User: The target is an HPr domain-containing protein from Alphaproteobacteria, and the binder is a nanobody.

Target sequence: MSEQTATASAKIINKLGLHIRPSRHFSSLVRSWDAIVTVRNQDRMAAGDSQLDLLMLLANEGTVLEISATGPQAREAVDSLVKLIEDRFGERE

Starting nanobody: QLQLVESGGGLVQAGGSMRLSCAASRNDDILAMGWHRQAPGKQRELVAKILLSSIRYADSVKGRFTISRDNTKNTVYLQMNSLKVEDTAVYYCAAVLESTYDRYWGQGTQVTVSS

Predicted structure:
């Protein structure tokens, strides 16, 4: 079986942080991959496919998130999520 | 180490129902539990999973299948209703440990849906 585990850290750089729109975008992107994704902010942990869990991370600008994944597309999932964060979730600021 | 034991498979007529069970050998450190299936000549595909409090289903089973977990959190169930011939597959229980992110698989249970 083609199981992978992948992890990365990414810093929130958009002004408003991981609010409603970024959390929806993030969770939708996670759902497009064949992987189980979790996201950590220190002692808070979220199911990557849950907008509500992501909102409860309370991740503001400057917060470093740890993104972990397992599954056939784990690396692709992690890489795309890091890119989404680096693109400020599509926000201008 | 984690061991997973599936039960509940067998033969059922189209339109019928079946419930699968999967018991894990421990009740801690389990991040996710779920079900995959593999039909002859096809790739193994996700059917349903519970990750923390998040539940997800494959599009092909939404509205027909329900995943649940008992209150001890070491057993997961798959209730399959309105079964179709195309649901015929070997169904595998899967679990992921929080500490290692390793995924473990059961041996599988055959589900056969006859027309």
């Amino acid at each position: 079986m083609s199981e992978q585990t992948a992890t990365a850290s990414a810093k929130i750089i958009n002004k408003l942080g991981l609010h409603i729109r970024p959390s929806r975008h993030f969770s939708s992107l996670v759902r497009s991959w064949d992987a189980i994704v979790t996201v950590r902010n220190q002692d808070r942990m979220a199911a990557g496919d849950s907008q509500l869990d992501l909102l409860m991370l309370l991740a503001n600008e400057g917060t470093v998130l740890e993104i972990s994944a397992t599954g056939p597309q784990a690396r692709e999932a992690v890489d795309s999520l890091v890119k989404l964060i680096e693109d400020r979730f599509g926000e201008r600021e | 180490q984690l061991q997973l034991v599936e039960s509940g498979g067998g033969l059922v007529q189209a339109g019928g129902s079946m419930r699968l069970s999967c018991a894990a050998s421990r009740n801690d450190d389990i991040l996710a539990m779920g079900w995959h299936r593999q039909a002859p000549g096809k790739q193994r595909e996700l059917v349903a999973k519970i990750l923390l409090s998040s539940i997800r289903y494959a599009d092909s089973v939404k509205g027909r299948f329900t995943i649940s977990r008992d209150n001890t959190k070491n057993t997961v169930y798959l209730q399959m209703n309105s079964l179709k011939v195309e649901d015929t597959a070997v169904y595998y229980c899967a679990a992921v440990l929080e500490s290692t992110y390793d995924r473990y698989w059961g041996q599988g249970t055959q589900v056969t849906v006859s027309s």

Where is the site?

Expert: It covers target strands carrying Ile36, Thr38, Met45 and Thr70, bordered by charged residues including Glu3, Arg40 and Asp49. Numbering is sequential along each chain, without an antibody scheme. All structures and binding outcomes here are predictions from modelled interfaces, not measurements. Each step is compared with the parent sequence, the best design so far.

User: The binder's Lys49, in CDR2, rests against target Ile36 and forms a salt bridge with Asp49. Does binding go down after K49E?

Expert: Yes, predicted binding drops sharply, and the parent sequence stays. No reliable pose emerges, plausibly because glutamate turns attraction to target Asp49 into repulsion.

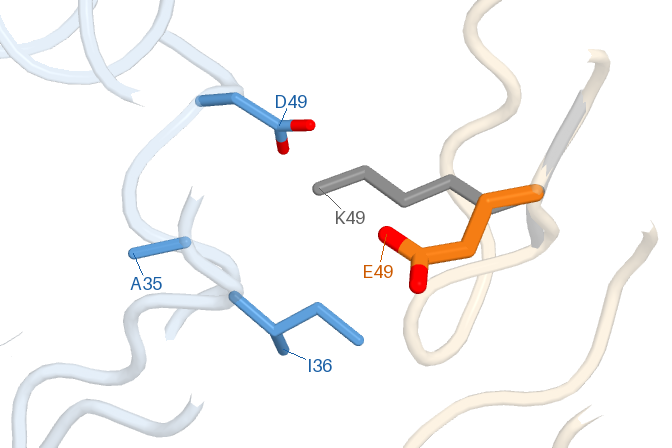
K49E overlaid on the earlier pose, with the old side chain gray, the new one orange, and target Ala35, Ile36 and Asp49 blue. The close-ups each come from a single predicted structure, whose polar contacts are dashed; the text goes by what most predictions agree on, which may be fewer bonds.

User: In CDR3, Arg103 lies against target Glu3, pairs with its charge and hydrogen-bonds to the Thr70 backbone. Is R103Y neutral for binding?

Expert: No, it is predicted to be beneficial and joins the parent sequence. Tyr103 lies across target Glu3, Thr70 and Gly71, while binder Ala32 gains contact with target Ile36. The broader packing may outweigh the lost salt bridge.

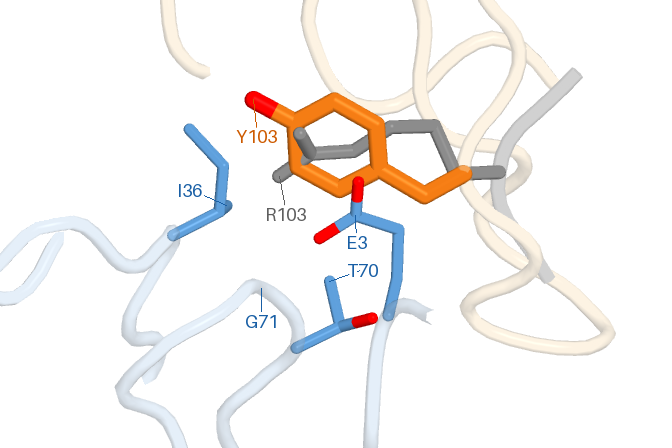
R103Y beside target Glu3, Ile36, Thr70 and Gly71.

User: Binder Leu31 touches target Thr38, Leu52 meets Met45 and Ala47, Glu98 grazes Met45, and Tyr103 has the contacts just described. How does L31F+L52G+E98S+Y103T affect the thermodynamic favourability of binding?

Expert: Computed favourability falls steeply, so none is kept. The variant has no dependable pose. Smaller side chains at 52 and 103 probably sacrifice packing, but the four effects cannot be separated.

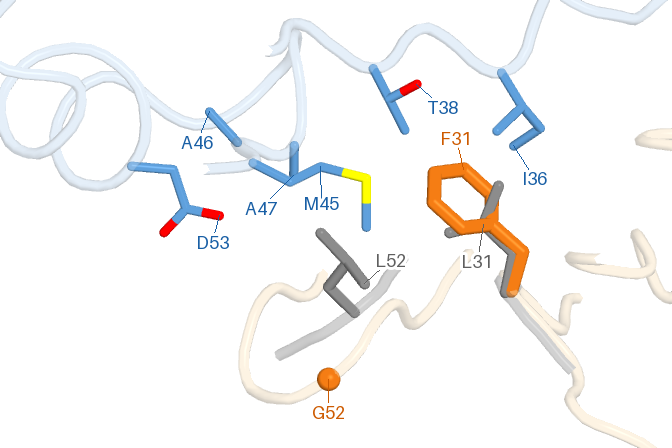
L31F and L52G overlaid on the earlier pose, near target Thr38, Met45 and Ala47.

User: Leu51, in CDR2, sits against target Ile36 and Ala47. Characterise the effect of L51Q.

Expert: Strongly unfavourable in the prediction, so Leu51 stays. Gln51 keeps the contact with target Ala47 and hydrogen-bonds to Thr38 and the Val37 backbone. Binder Ser53 and Glu98 gain polar links to target Asp53 and Arg40, but binder Tyr103 loses Gly71 and Trp105 loses its hydrogen bond to Glu3. Those losses, with the cost of burying an amide, may outweigh the gains here.

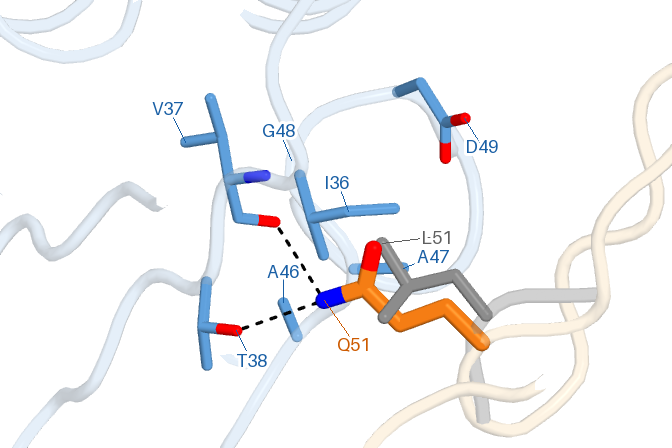
L51Q among target Ile36, Val37, Thr38 and Ala47.

User: Asp102, in CDR3, has no lasting target contact. Is D102Q likely to gain or lose affinity?

Expert: Likely neither: predicted affinity holds, and the parent sequence is unchanged. Gln102 only brushes target Thr70. Binder Glu98 gains a salt bridge to Arg40, and Tyr101 adds a backbone hydrogen bond to target Thr5 and packing with Ala69, while binder Ala32 leaves Ile36. These shifts may roughly cancel.

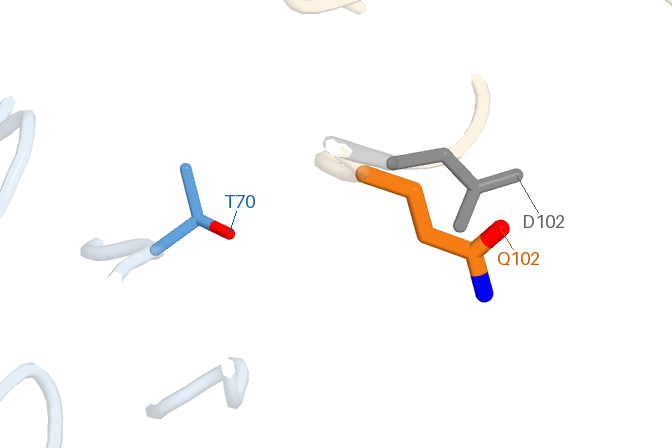
D102Q beside target Thr70.

User: Ala32, in CDR1, touches target Ile36. Does binding go down after A32I?

Expert: Yes, modelled binding falls a long way, and alanine stays. No convincing complex forms, perhaps because a branched side chain is too bulky for this space.

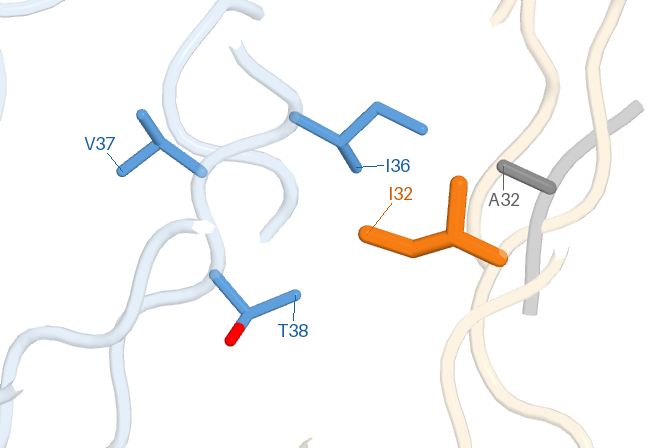
A32I near target Ile36, Val37 and Thr38.

User: Binder Leu52 meets target Met45 and Ala47, Ser54 hydrogen-bonds to Asp49, and Glu98 grazes Met45. Binder Tyr101 hydrogen-bonds to Thr38, packs against Ser68 and Thr70, and makes a backbone hydrogen bond to Thr70. Is L52F+S54E+E98A+Y101R neutral?

Expert: No, it is predicted to be highly detrimental and is dropped. The pose is uncertain. An acid near target Asp49 and the loss of tyrosine's contacts could both hurt, though this step isolates neither.

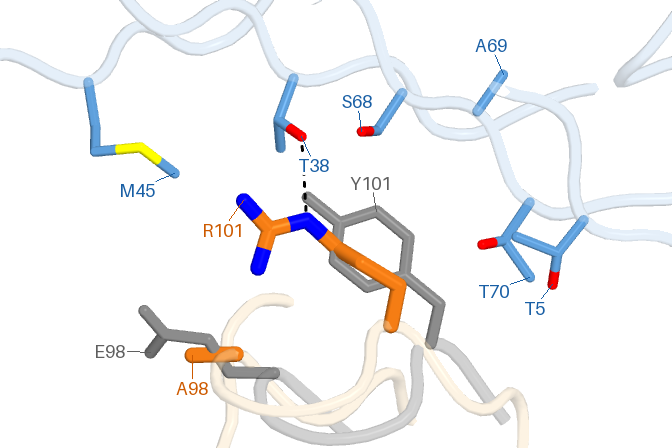
Y101R and E98A with target Thr38, Met45, Ser68 and Thr70.

User: How does S54Y, replacing the CDR2 serine that bonds to target Asp49, affect the favourability of binding?

Expert: It goes far down in the prediction, so Ser54 remains. The binder cannot be placed reliably. A large ring may not fit where a small hydroxyl meets the target's polar edge.

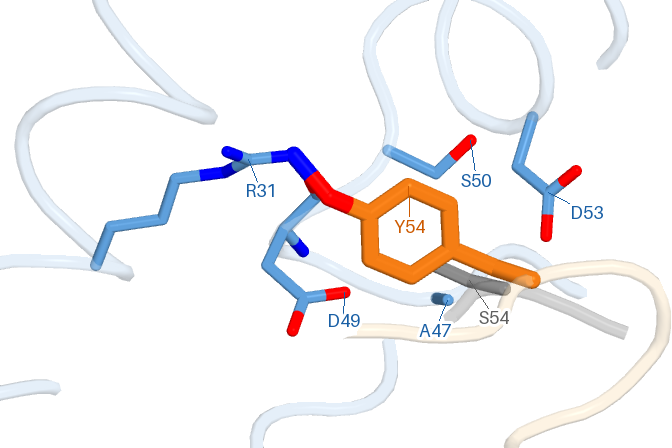
S54Y near target Asp49, Ser50 and Asp53.

User: Characterise L51Y, which replaces the binder leucine lying against target Ile36 and Ala47.

Expert: Unfavourable: predicted binding suffers greatly, and the substitution is discarded. There is no trustworthy pose, but tyrosine is probably too large to sit so close to the target's strands.

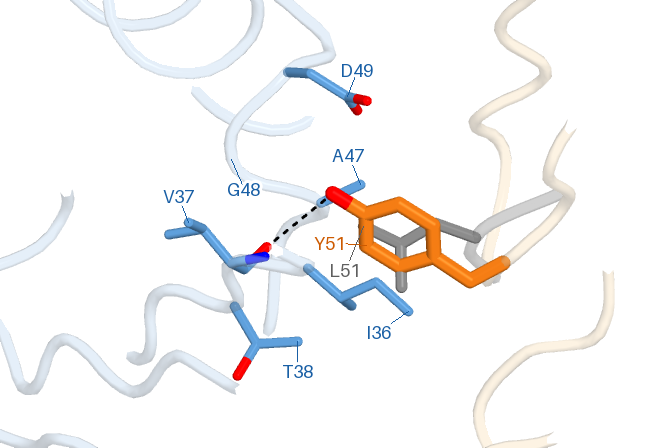
L51Y among target Ile36, Thr38 and Ala47.

User: Tyr101, in CDR3, engages target Thr38, Ser68 and Thr70. Assess whether Y101I is likely to gain or lose affinity.

Expert: It is expected to lose a great deal, so the parent sequence stands. No clear pose is found. Isoleucine cannot supply the side-chain hydrogen bond to target Thr38, which may matter in this background.

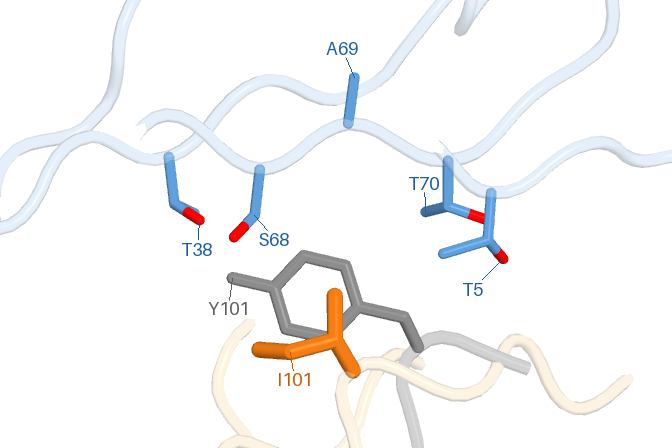
Y101I with target Thr5, Thr38, Ser68 and Thr70.

User: Binder Leu51 touches target Ile36 and Ala47, Tyr101 engages Thr38, Ser68 and Thr70, Asp102 has no steady partner, and Tyr103 covers Glu3, Thr70 and Gly71. Does binding go down after L51Q+Y101I+D102Q+Y103R?

Expert: No, predicted binding goes up instead, and this becomes the parent sequence. Gln51 hydrogen-bonds to target Thr38 and the Val37 backbone while touching Ala47. Ile101 packs against target Thr5 and Ser68, with a backbone hydrogen bond to Thr5. Gln102 skims target Thr5 and Thr70, and Arg103 pairs with Glu3 again.

Elsewhere, binder Arg56 and Glu98 gain salt bridges to target Asp49 and Arg40, and Leu31 reaches Met45. Binder Ala32, Leu52 and Ser54 lose their respective links to Ile36, Ala47 and Asp49.

L51Q and Y101I each fare badly alone, so context matters. Possibly glutamine takes over the bond to target Thr38 that tyrosine gives up.

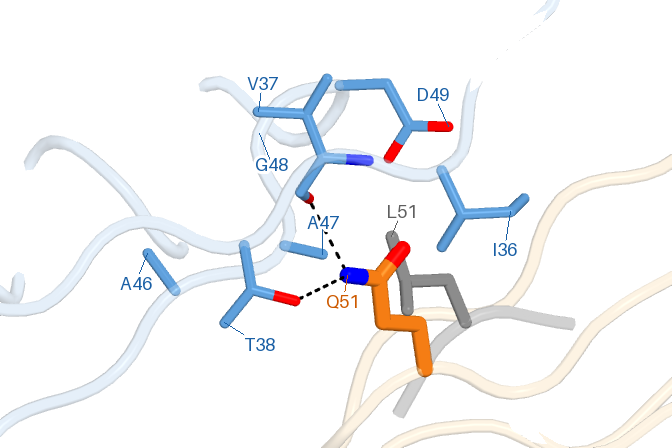
L51Q, one of the combined substitutions, with target Val37, Thr38 and Ala47.

User: Binder Lys49 contacts target Ile36 and Asp49, and Gln51 bonds to Val37 and Thr38. Binder Ser54 now just brushes Ala47, Ser50 and Asp53, as Gln102 does Thr5 and Thr70. How does K49H+Q51Y+S54L+Q102R affect the favourability of binding?

Expert: Computed favourability drops heavily, and nothing carries forward. No credible pose results. Removing a salt bridge and the amide's hydrogen bonds while adding bulk to CDR2 is a plausible joint cause.

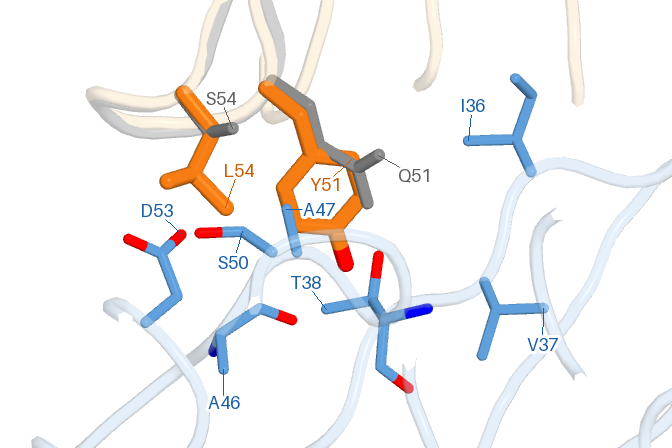
Q51Y and S54L overlaid on the earlier pose, near target Val37, Thr38, Ser50 and Asp53.

User: Leu31, in CDR1, rests on target Thr38 and Met45. Characterise the effect of L31F.

Expert: Unfavourable: modelled binding suffers, so leucine stays. Phe31 keeps target Thr38 but loses Met45, suggesting that a flat ring follows this surface less well.

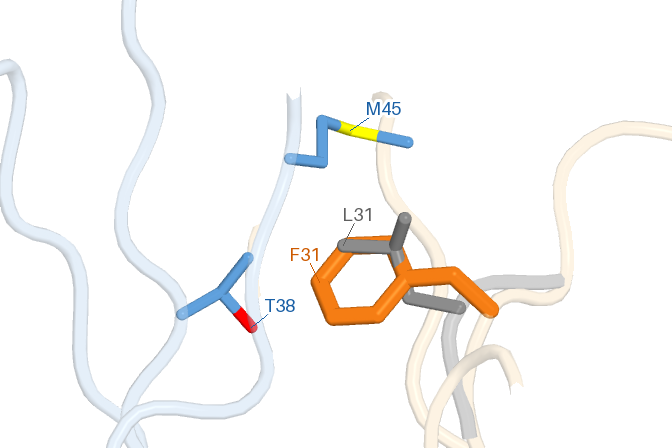
L31F beside target Thr38 and Met45.

User: Leu52, in CDR2, now packs against target Met45 and Ala46. Is L52V likely to gain or lose affinity?

Expert: A large loss is predicted, and Leu52 is retained. The binder shifts, putting Val52 against target Ala47 and Ser50. Binder Leu31 trades Thr38 and Met45 for Ile36 and Ala47, Ala32 meets target Ile36, and Lys49 loses its salt bridge. Leucine's extra reach seems to keep the interface aligned.

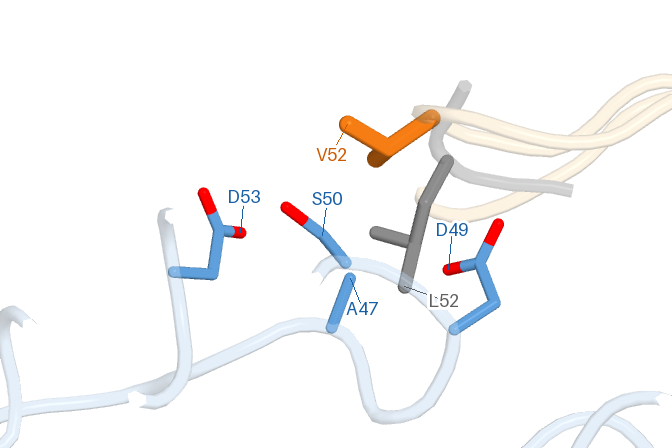
L52V with the old binder overlaid on the new pose, near target Ala47, Asp49 and Ser50.

User: Binder Lys49 lies along target Ile36 and pairs with Asp49. Assess whether K49H alone gains or loses affinity.

Expert: It is expected to lose heavily, so lysine stays. His49 hardly reaches target Asp49, although binder Ser53 and Ser54 gain hydrogen bonds to Asp53 and Asp49, and Arg103 packs against target Glu3. Together with K49E, this suggests a need for a long, positive side chain.

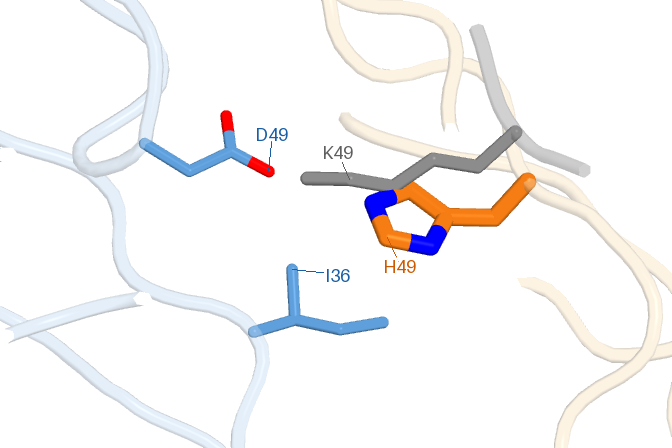
K49H beside target Ile36 and Asp49.

User: Binder Arg103 forms a salt bridge with target Glu3. Does binding go down after R103Y in this parent sequence?

Expert: Yes, predicted binding goes down sharply, and arginine stays. Tyr103 packs against target Glu3, Ile36 and Thr70, and binder Ser53 and Ser54 gain hydrogen bonds to Asp53 and Asp49. The same substitution helps the starting design, so the salt bridge may matter more once binder positions 51, 101 and 102 have changed.

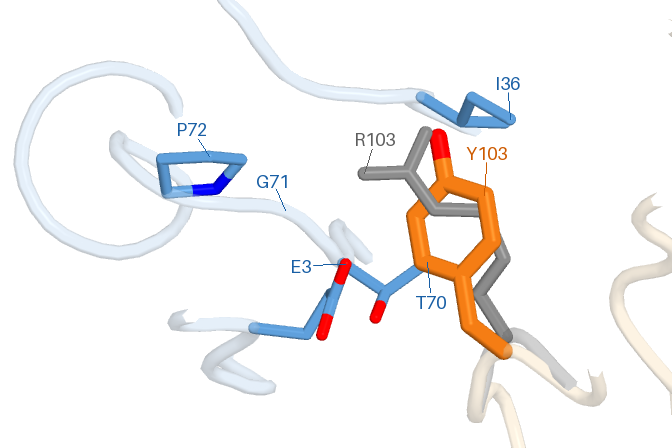
R103Y with target Glu3, Ile36 and Thr70.

User: Binder Gln51 bonds to target Thr38 and the Val37 backbone and touches Ala47. Is Q51D neutral?

Expert: No, it is computed to be very detrimental and is not kept. The pose is unresolved. Aspartate is shorter, lacks the amide's hydrogen-bond donor and would probably bury a negative charge near target Asp49.

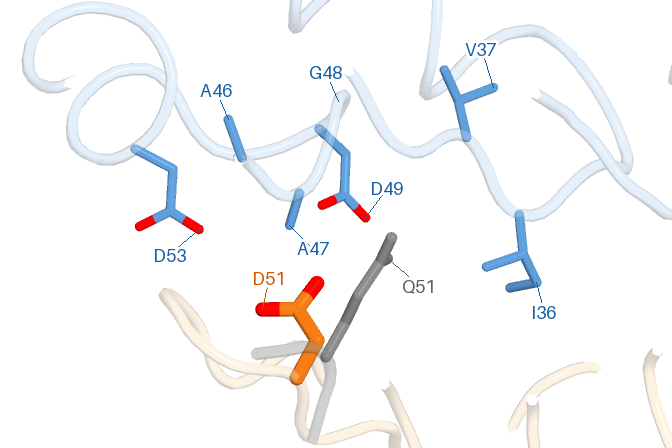
Q51D overlaid on the earlier pose, near target Val37, Ala47 and Asp49.

User: Glu98, in CDR3, pairs with target Arg40. How does E98Y affect the thermodynamic favourability of binding?

Expert: Predicted favourability falls greatly, so Glu98 remains. No reliable arrangement emerges, and both the lost charge pair and the added bulk may contribute.

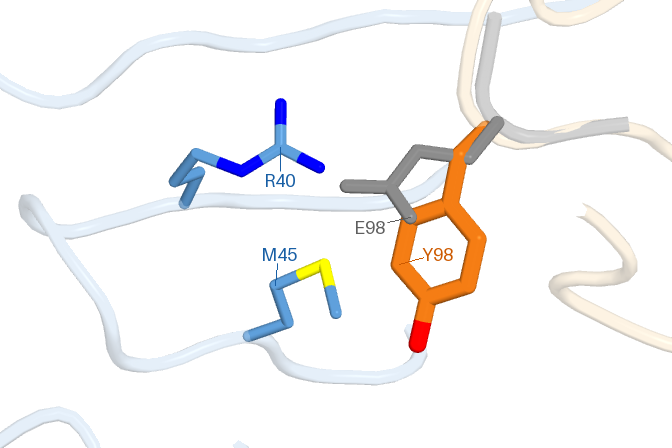
E98Y overlaid on the earlier pose, beside target Arg40 and Met45.

User: Ser53, in CDR2, makes only glancing contact with target Asp53. Characterise the effect of S53K.

Expert: Favourable: predicted binding improves, and the substitution is carried forward. Lys53 has no persistent partner, so direct contacts do not explain the gain. Longer-range attraction to target Asp49 and Asp53 is one possibility.

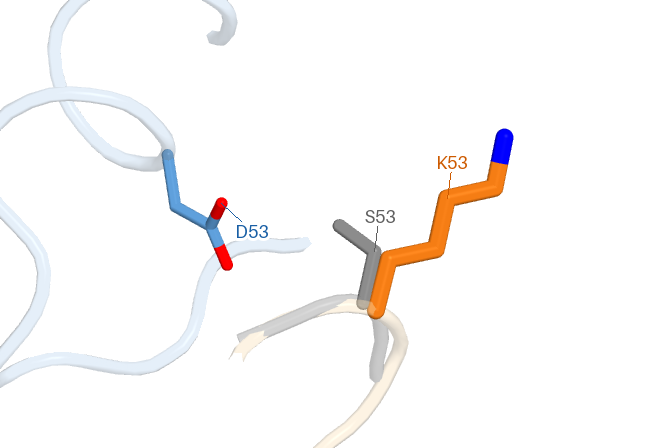
S53K near target Asp53.

User: Which design is best overall?

Expert: The one carrying L51Q+S53K+Y101I+D102Q relative to the start. It is predicted to bind far better than the starting nanobody, with a confidently modelled interface.

Final sequence: QLQLVESGGGLVQAGGSMRLSCAASRNDDILAMGWHRQAPGKQRELVAKIQLKSIRYADSVKGRFTISRDNTKNTVYLQMNSLKVEDTAVYYCAAVLESTIQRYWGQGTQVTVSS

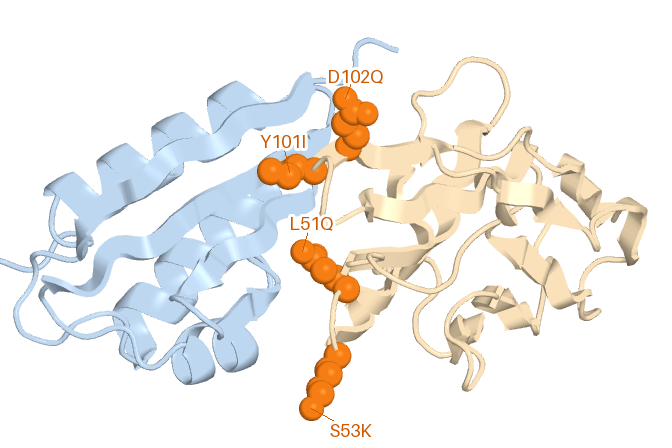
The whole final complex, with the target pale blue, the binder pale orange and side chains that differ from the start as orange spheres.

User: What does this target want from a binder?

Expert: The predictions favour complementary charges around a closely fitted centre. Binder Lys49 and Arg56 pair with target Asp49, although Arg56 also sits near the like charge of target Arg31. Binder Glu98 pairs with target Arg40, and Arg103 with target Glu3, which also accepts a hydrogen bond from framework Trp105. Lysine is favoured at binder position 53 even without a fixed partner.

Across the strands, they favour medium-sized aliphatic side chains: binder Leu31 and Leu52 on target Met45, Val96 on target Ile36 and Thr70, and Ile101 on target Thr5 and Ser68. Binder Gln51 supplies an amide for target Val37 and Thr38, and the small Ser54 bonds to target Ser50 and Asp53. Gln51 and Ile101 are favoured as part of a set with Gln102 and Arg103, and should not be assumed to help separately.

On the binder, the predictions argue against removing the charges at 49 and 98, or at 103 once that set is present. They also disfavour shortening Leu52, placing acids at 49 or 51, enlarging Ala32 to isoleucine, and putting aromatic rings at 31, 51 or 54.